The starting design is a 117-residue nanobody set against a DUF779 domain-containing protein from an unclassified Campylobacter. The structures described here, and all effects on binding, come from a prediction model and not from experiments.

Target: MLKASKNALDLIEKLKALYPNFIIYVSGGCCDGSALMVYDDFKLGENDYKLGEIENIGIFVHIKHYKAYLEGKNLELDATRGRGSEFSLDYELNEHFLLHSELCEI

Starting nanobody: QVQLVESGGGLVQSGDSLRLSCTASGRISRFNFLGWYRQAPGKRRELVADISGNGITIYADSVKGRFTISRDNTKDTVYLQMNSLKPEDTAVYYCNAYSEFTLREYWGKGTQVTVSS

Computed backbone of the complex, before any changes:
């Protein structure tokens, strides 16, 4: 199951004020602390798996990553201060998303 | 820029073994996932087996116990050992590499595996 923290909901609202639509894409392991990516022009393909939606925003990951790390786990979308990738739409907001697993012990 | 070249396909009988190889034109250590999909006539392409950079393996239920995936970073090659082949394993087998860093996916051209009864 996928849920969102207050920090994540707040960042989503900030992004909605700037971008009419976007997705959030998991780009690293669930336990390595990597920032998630925010895109407004991502083309979803056959290997992109939808983890769920938060406030009508789709959260996606590659199927191999899902099967290796996330399947069967409770997940939380979170956000924190600091820039992630310069290629993510949230870069200029000086915040980024994180994905937590309640069963991930790194 | 990355090319994946499969080899080892062919026509075999039920119960036989084959070993597929996929060699990359670049270093395979840069990919988070390397593995194999297959597509039988009239079916969707399905994930068969995958091995992550840290050694986590994924297998389709239909091949567990029969297929083994491995990698050799020094040769930039991933292998699929296919034992106890069945006619339902007949498909084109595609090598696939995925980088979580660039979000890019790379596909080989495929190699045909045909298992006669």

Residues are numbered sequentially along each chain, without an antibody numbering scheme. The nanobody wraps around a target helix. Its Phe33, in CDR1, lies against the helix's Lys64, His65, Ala68 and Tyr69, with Ile56 and Ile58 of CDR2 alongside. Target Lys64 forms a salt bridge with the binder's Asp50 and a hydrogen bond with its Asn96.

CDR3 reaches the target's strand residues Tyr39 and His62 and loop residues Ser27 and Gly28. From the framework, Tyr37 hydrogen-bonds to target Asn47, and Arg45 pairs with target Glu46. Each mutant is compared with its parent, the best design up to that point.

## Position 50 in CDR2

Asp50→Arg is strongly disfavored by the calculation. The binder's aspartate pairs with target Lys64, whereas the arginine mutant cannot be placed reliably. Trading a salt bridge for a bulky positive group beside a lysine is a likely cause.

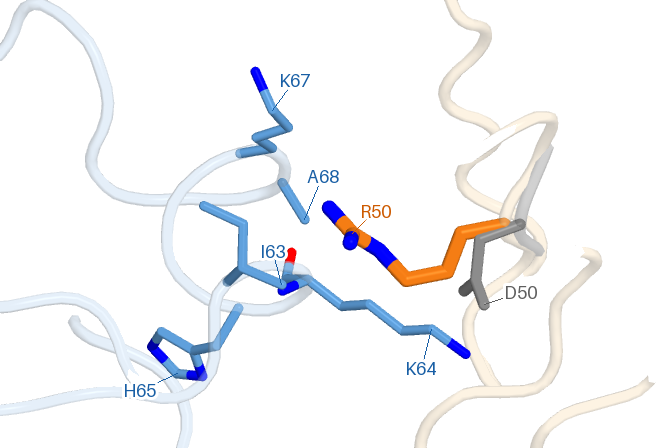
Asp50→Arg laid onto the parent's pose near target Lys64 and His65, with the old side chain gray, the new one orange and target residues blue. Only one of the repeated predictions is pictured each time, with dashes for its possible hydrogen bonds; the text goes by what most predictions agree on, which may be fewer bonds.

## Positions 54 and 101

Asn54→Ser/Phe101→Tyr leaves predicted binding essentially unchanged. In CDR2, Ser54 hydrogen-bonds to target Tyr69, which the asparagine only grazes. Neither ring at CDR3 position 101 makes lasting contact with the target. The new hydrogen bond brings no evident gain, and the parent stays.

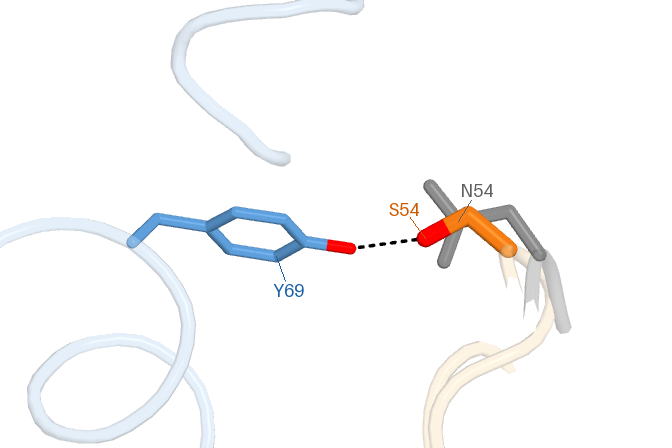
Asn54→Ser beside target Tyr69.

## Position 99 in CDR3

With Ser99→Asn, the modelled interaction gets stronger, and this mutant becomes the parent. Neither side chain holds onto the target, but the neighbors change. The backbone of binder Glu100 now hydrogen-bonds to target Ser27 and to the backbone of Gly28, though Glu100 loses its packing against His65. Binder Phe101 settles against Gly28. The substitution probably acts indirectly, by reshaping CDR3 to fit the target loop.

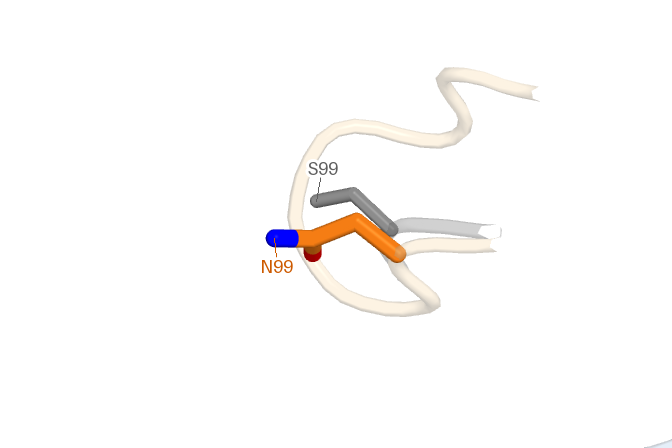
Ser99→Asn, with no target residue close enough to be drawn.

## Positions 32, 54 and 101

Asn32→Ser/Asn54→Ser/Phe101→Tyr is favored by the calculation and is carried forward. Binder position 32, in CDR1, stays clear of the target, while position 54 now hydrogen-bonds to target Tyr69 as either residue. Tyr101 keeps the ring against target Gly28 and adds hydrogen bonds to Asp32, to the Gly29 backbone and, through its own backbone, to Ser27.

The substitutions at 54 and 101 were neutral together earlier. Asn99 may have brought the ring within useful reach, but Ser32 is also new, so the credit cannot be assigned.

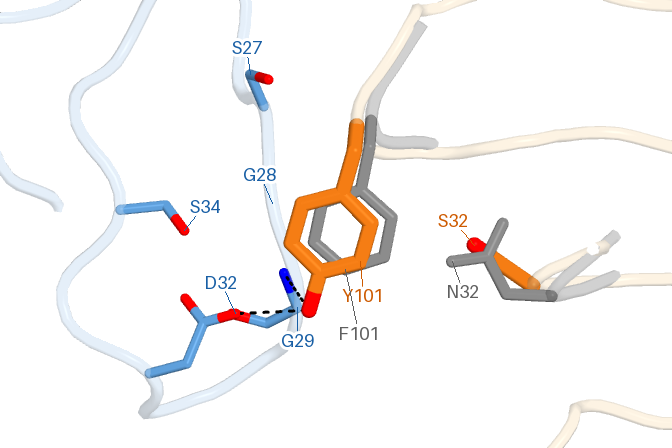
Phe101→Tyr and Asn32→Ser, with target Ser27, Gly28, Gly29, Asp32 and Ser34.

## A longer acid at 50

Asp50→Glu is predicted to weaken binding sharply. The model finds no dependable arrangement for the complex, even though glutamate keeps the charge that pairs with target Lys64. Charge alone is apparently insufficient: an extra methylene may push the carboxylate out of position or crowd the site.

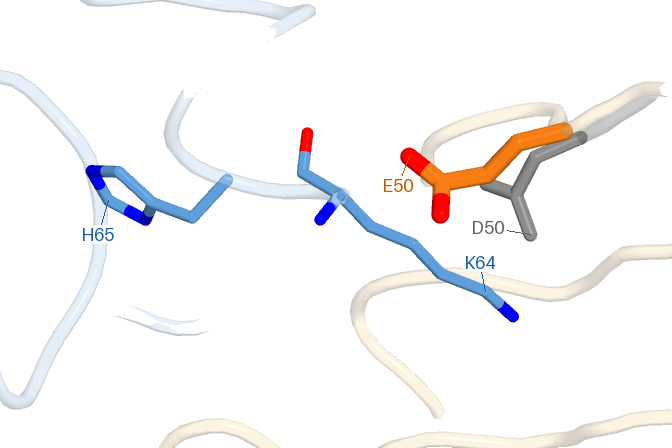
Asp50→Glu laid onto the parent's pose, near target Lys64 and His65.

## The hydroxyl of Tyr98

Tyr98→Phe is much less likely to bind, by the model. In the parent, this CDR3 tyrosine rests against target His62; without its hydroxyl, the nanobody's placement becomes uncertain. Phenylalanine could in principle pack the same way, so the contacts do not explain the loss.

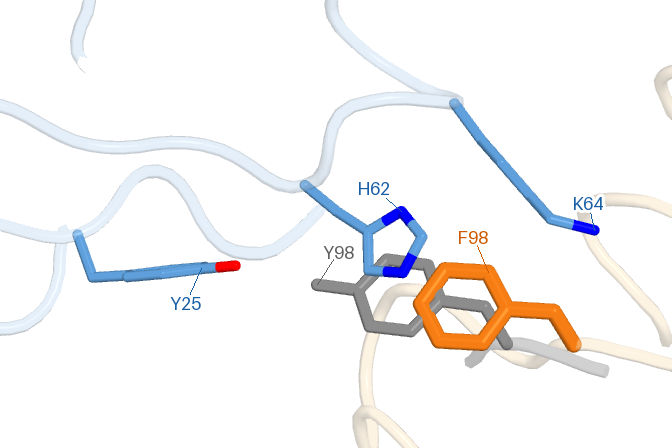
Tyr98→Phe near target Tyr25, His62 and Lys64.

## Position 105 in CDR3

The modelled interaction gets far weaker with Glu105→Thr. The binder's glutamate lies against target Asn47 and His62 and hydrogen-bonds to both, while the mutant has no trustworthy docked structure. Threonine is polar too, but it is uncharged and probably too short to bridge the two.

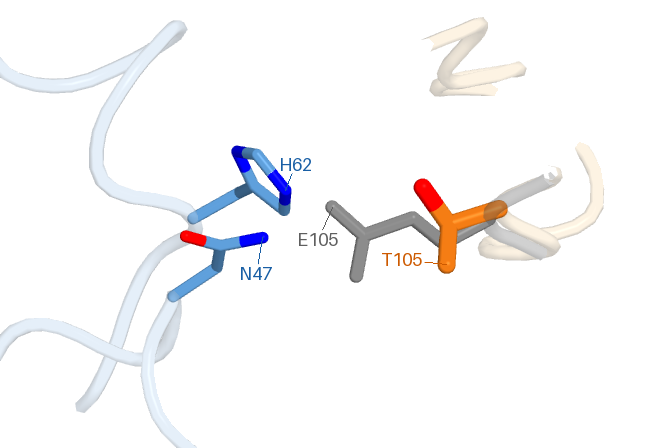
Glu105→Thr laid onto the parent's pose, beside target Asn47 and His62.

## Positions 30, 54 and 101

The calculation is indifferent to Arg30→Ser/Ser54→Arg/Tyr101→Phe, so the parent is retained. Position 30, in CDR1, is away from the interface. Arg54 leans on target Tyr69, and binder Ser52 takes over the hydrogen bond to it. Binder Ile56 loses touch with Tyr69, and Glu100 gives up its hydrogen bond to target His65.

Phe101 still covers target Gly28 but lacks the tyrosine's hydrogen bonds. Those bonds seem dispensable here, although the other substitutions could be masking a cost.

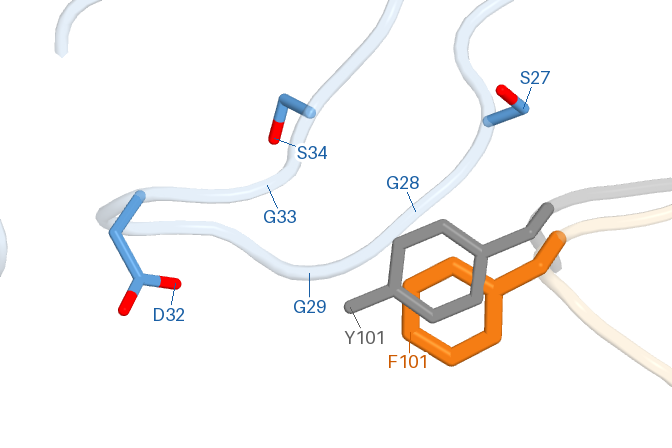
Tyr101→Phe beside the target stretch from Ser27 to Ser34.

## Position 52 in CDR2

Ser52→Ala is predicted to strengthen binding, giving a new parent. Both residues only brush target Tyr69, so the contacts offer no explanation. A methyl group may simply suit this spot better than a hydroxyl with no firm partner on the target.

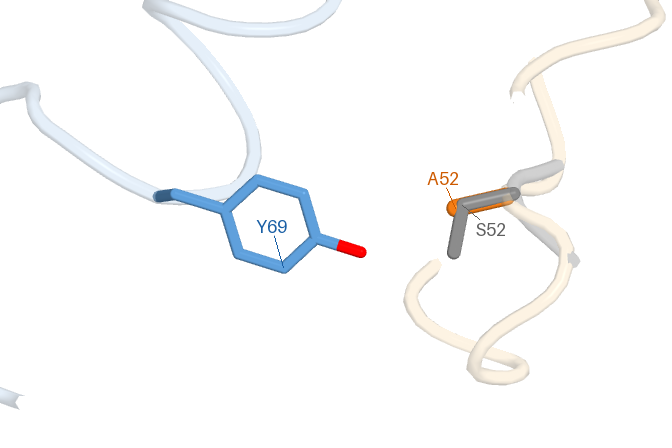
Ser52→Ala near target Tyr69.

## Leucine at 101

The calculation heavily disfavors Tyr101→Leu. The tyrosine lies over target Gly28 and hydrogen-bonds to Ser27, Gly29 and Asp32, whereas leucine just skims Ser27. Binder Glu100 also loses contact with Gly29. Since phenylalanine was tolerated in an earlier combination, the missing ring is the likelier problem. Glycines leave the backbone exposed, and a flat aromatic face can cover it better than a branched side chain.

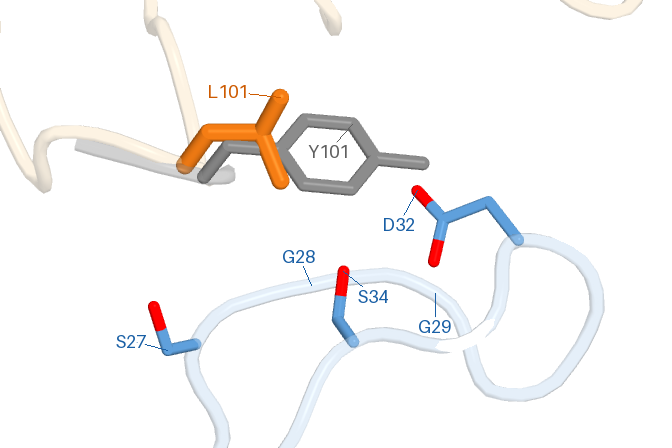
Tyr101→Leu with target Ser27, Gly28, Gly29, Asp32 and Ser34.

## Position 103 in CDR3

Leu103→Val makes the nanobody less likely to bind, by the model. Leucine nestles against target Tyr25, Ser27 and Tyr39; valine keeps Tyr25 and Ser27 but exchanges Tyr39 for Phe42. Elsewhere, binder Leu47 loses contact with target Lys64, and the Glu100 backbone loses its hydrogen bond to Ser27. The shorter side chain appears to shift the fit beyond its own site.

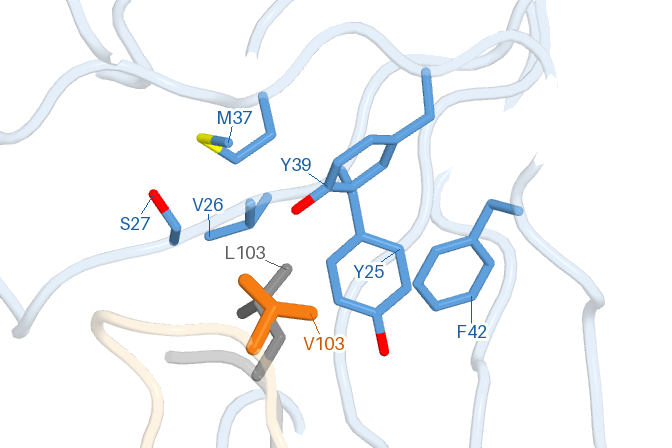
Leu103→Val among target Tyr25, Ser27, Met37, Tyr39 and Phe42.

## Positions 50 and 98

Asp50→Glu/Tyr98→Leu brings a large drop in predicted binding. The substitutions alter the binder's partners for target Lys64 and His62, and no credible complex emerges. Glu50 was already damaging alone, so this mutant says little about leucine at 98.

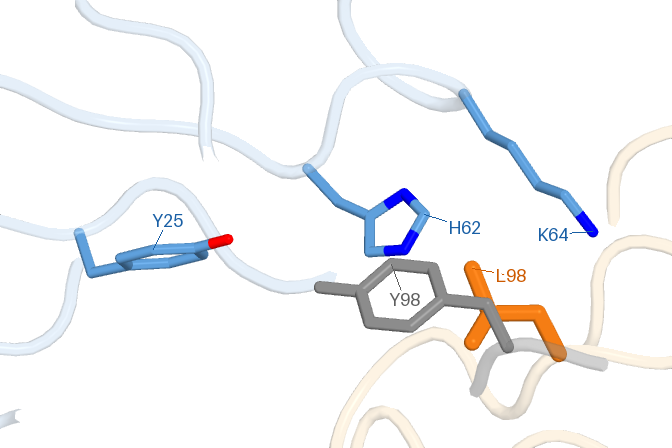
Tyr98→Leu near target Tyr25, His62 and Lys64.

## Positions 50, 56 and 103

For Asp50→Gln/Ile56→Phe/Leu103→Lys, the modelled interaction gets much weaker, and the binding geometry is left unresolved. Gln50 removes the charge facing target Lys64. Phe56 adds bulk where isoleucine fits against target Ala68 and Tyr69, and Lys103 brings a charge to the patch around Tyr25 and Tyr39. Any of these could be responsible.

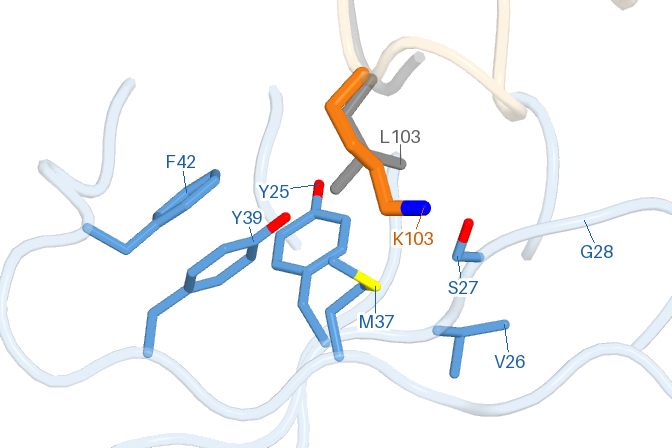
Leu103→Lys laid onto the parent's pose, near target Tyr25, Ser27 and Tyr39.

## Position 33 in CDR1

Phe33→Leu is predicted to weaken binding severely. The parent's ring spans Lys64, His65, Ala68 and Tyr69 on the target helix, and with leucine the model cannot settle on a placement. Hydrophobic character is retained, which suggests that the ring's size and flat shape matter.

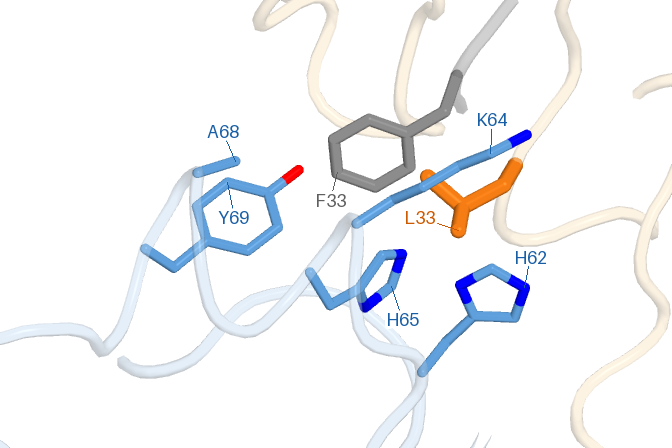
Phe33→Leu with target His62, Lys64, His65, Ala68 and Tyr69.

## Serine at 33

Phe33→Ser is far less likely to bind, according to the model. Again there is no reliable complex. A small polar side chain would leave the helix surface from target Lys64 to Tyr69 poorly covered, consistent with the need for a broad ring inferred from leucine.

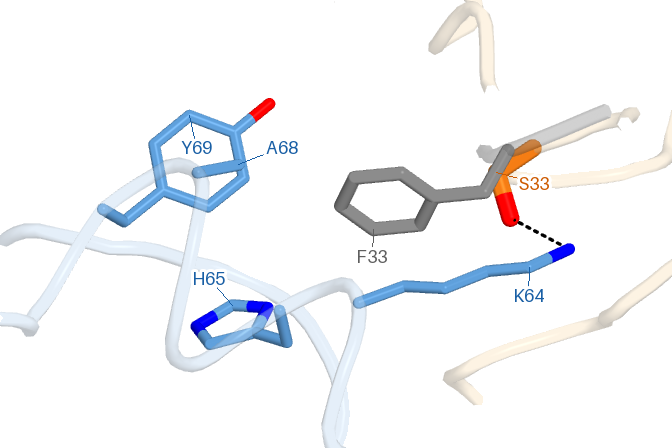
Phe33→Ser with target Lys64, His65, Ala68 and Tyr69.

## Positions 58, 97 and 98

Ile58→Thr/Ala97→Leu/Tyr98→Phe is strongly disfavored by the calculation, which yields no convincing docking. Thr58 puts a hydroxyl where isoleucine touches target Lys64, Lys67 and Ala68. Leu97 enlarges a CDR3 residue that only glances off Lys64. Phe98 had a large predicted cost by itself, so the other substitutions cannot be judged separately.

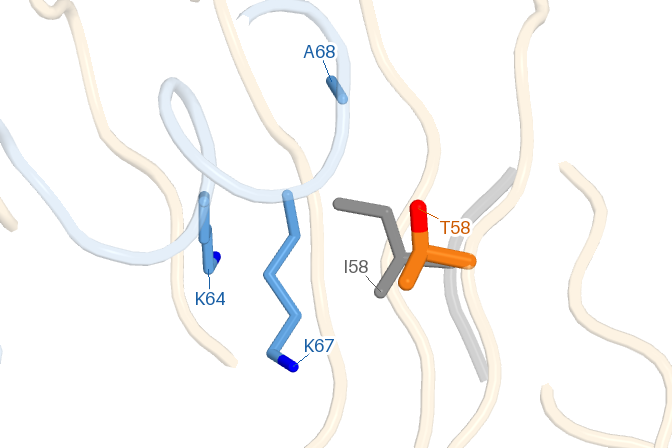
Ile58→Thr laid onto the parent's pose, beside target Lys64, Lys67 and Ala68.

## Positions 53 and 58

Gly53→Ser/Ile58→Val is predicted to strengthen binding, and both CDR2 substitutions are kept. Position 53 makes no sustained contact as either residue. Valine stays against target Lys67 and Ala68 but no longer reaches Lys64. Serine might stiffen the loop, or valine might ease crowding, but the contacts do not reveal the source of the gain.

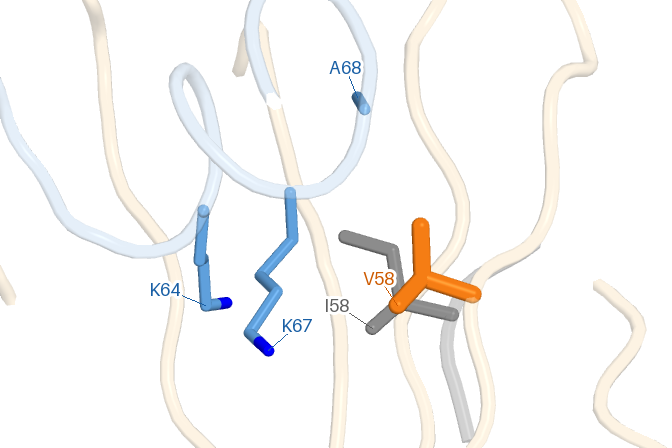
Ile58→Val beside target Lys64, Lys67 and Ala68.

## The resulting design

That last mutant is the best overall. It has a confidently modelled interface and is predicted to bind far better than the start, from which it differs by Asn32→Ser/Ser52→Ala/Gly53→Ser/Asn54→Ser/Ile58→Val/Ser99→Asn/Phe101→Tyr.

Final nanobody: QVQLVESGGGLVQSGDSLRLSCTASGRISRFSFLGWYRQAPGKRRELVADIASSGITVYADSVKGRFTISRDNTKDTVYLQMNSLKPEDTAVYYCNAYNEYTLREYWGKGTQVTVSS

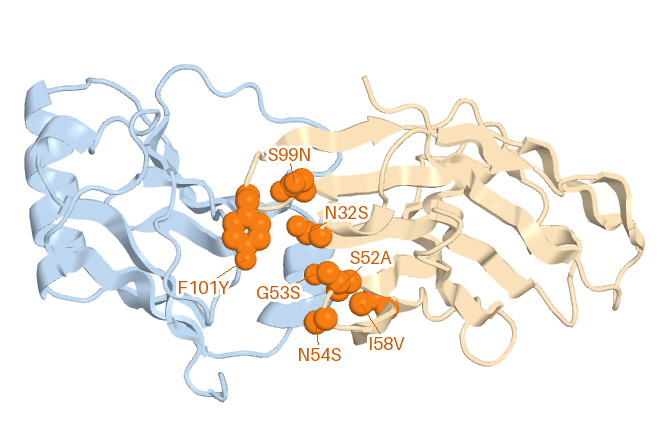
The whole final complex, with the target pale blue, the binder pale orange and side chains that differ from the start as orange spheres.

## What this target wants

On the target helix, the predictions favor a broad aromatic ring at binder position 33 and the short acid Asp50 facing Lys64. Aliphatic side chains at 56 and 58 flank that core in the best design, and alanine is preferred to serine at 52.

In CDR3, they favor Tyr98 with its hydroxyl beside target His62, and the long, polar Glu105 bridging His62 and Asn47. Leucine at 103 suits the patch around target Tyr25 and Tyr39. The target's glycine-rich loop is best met by the Glu100 backbone and an aromatic ring at 101, apparently positioned with help from Asn99.

The changes to avoid, by these predictions, are lengthening or reversing the charge of Asp50, removing the rings at 33 or 101, dropping the Tyr98 hydroxyl and shortening 103 or 105. Even conservative swaps are costly at several of these positions, while every predicted gain involves a residue with little or no direct contact with the target.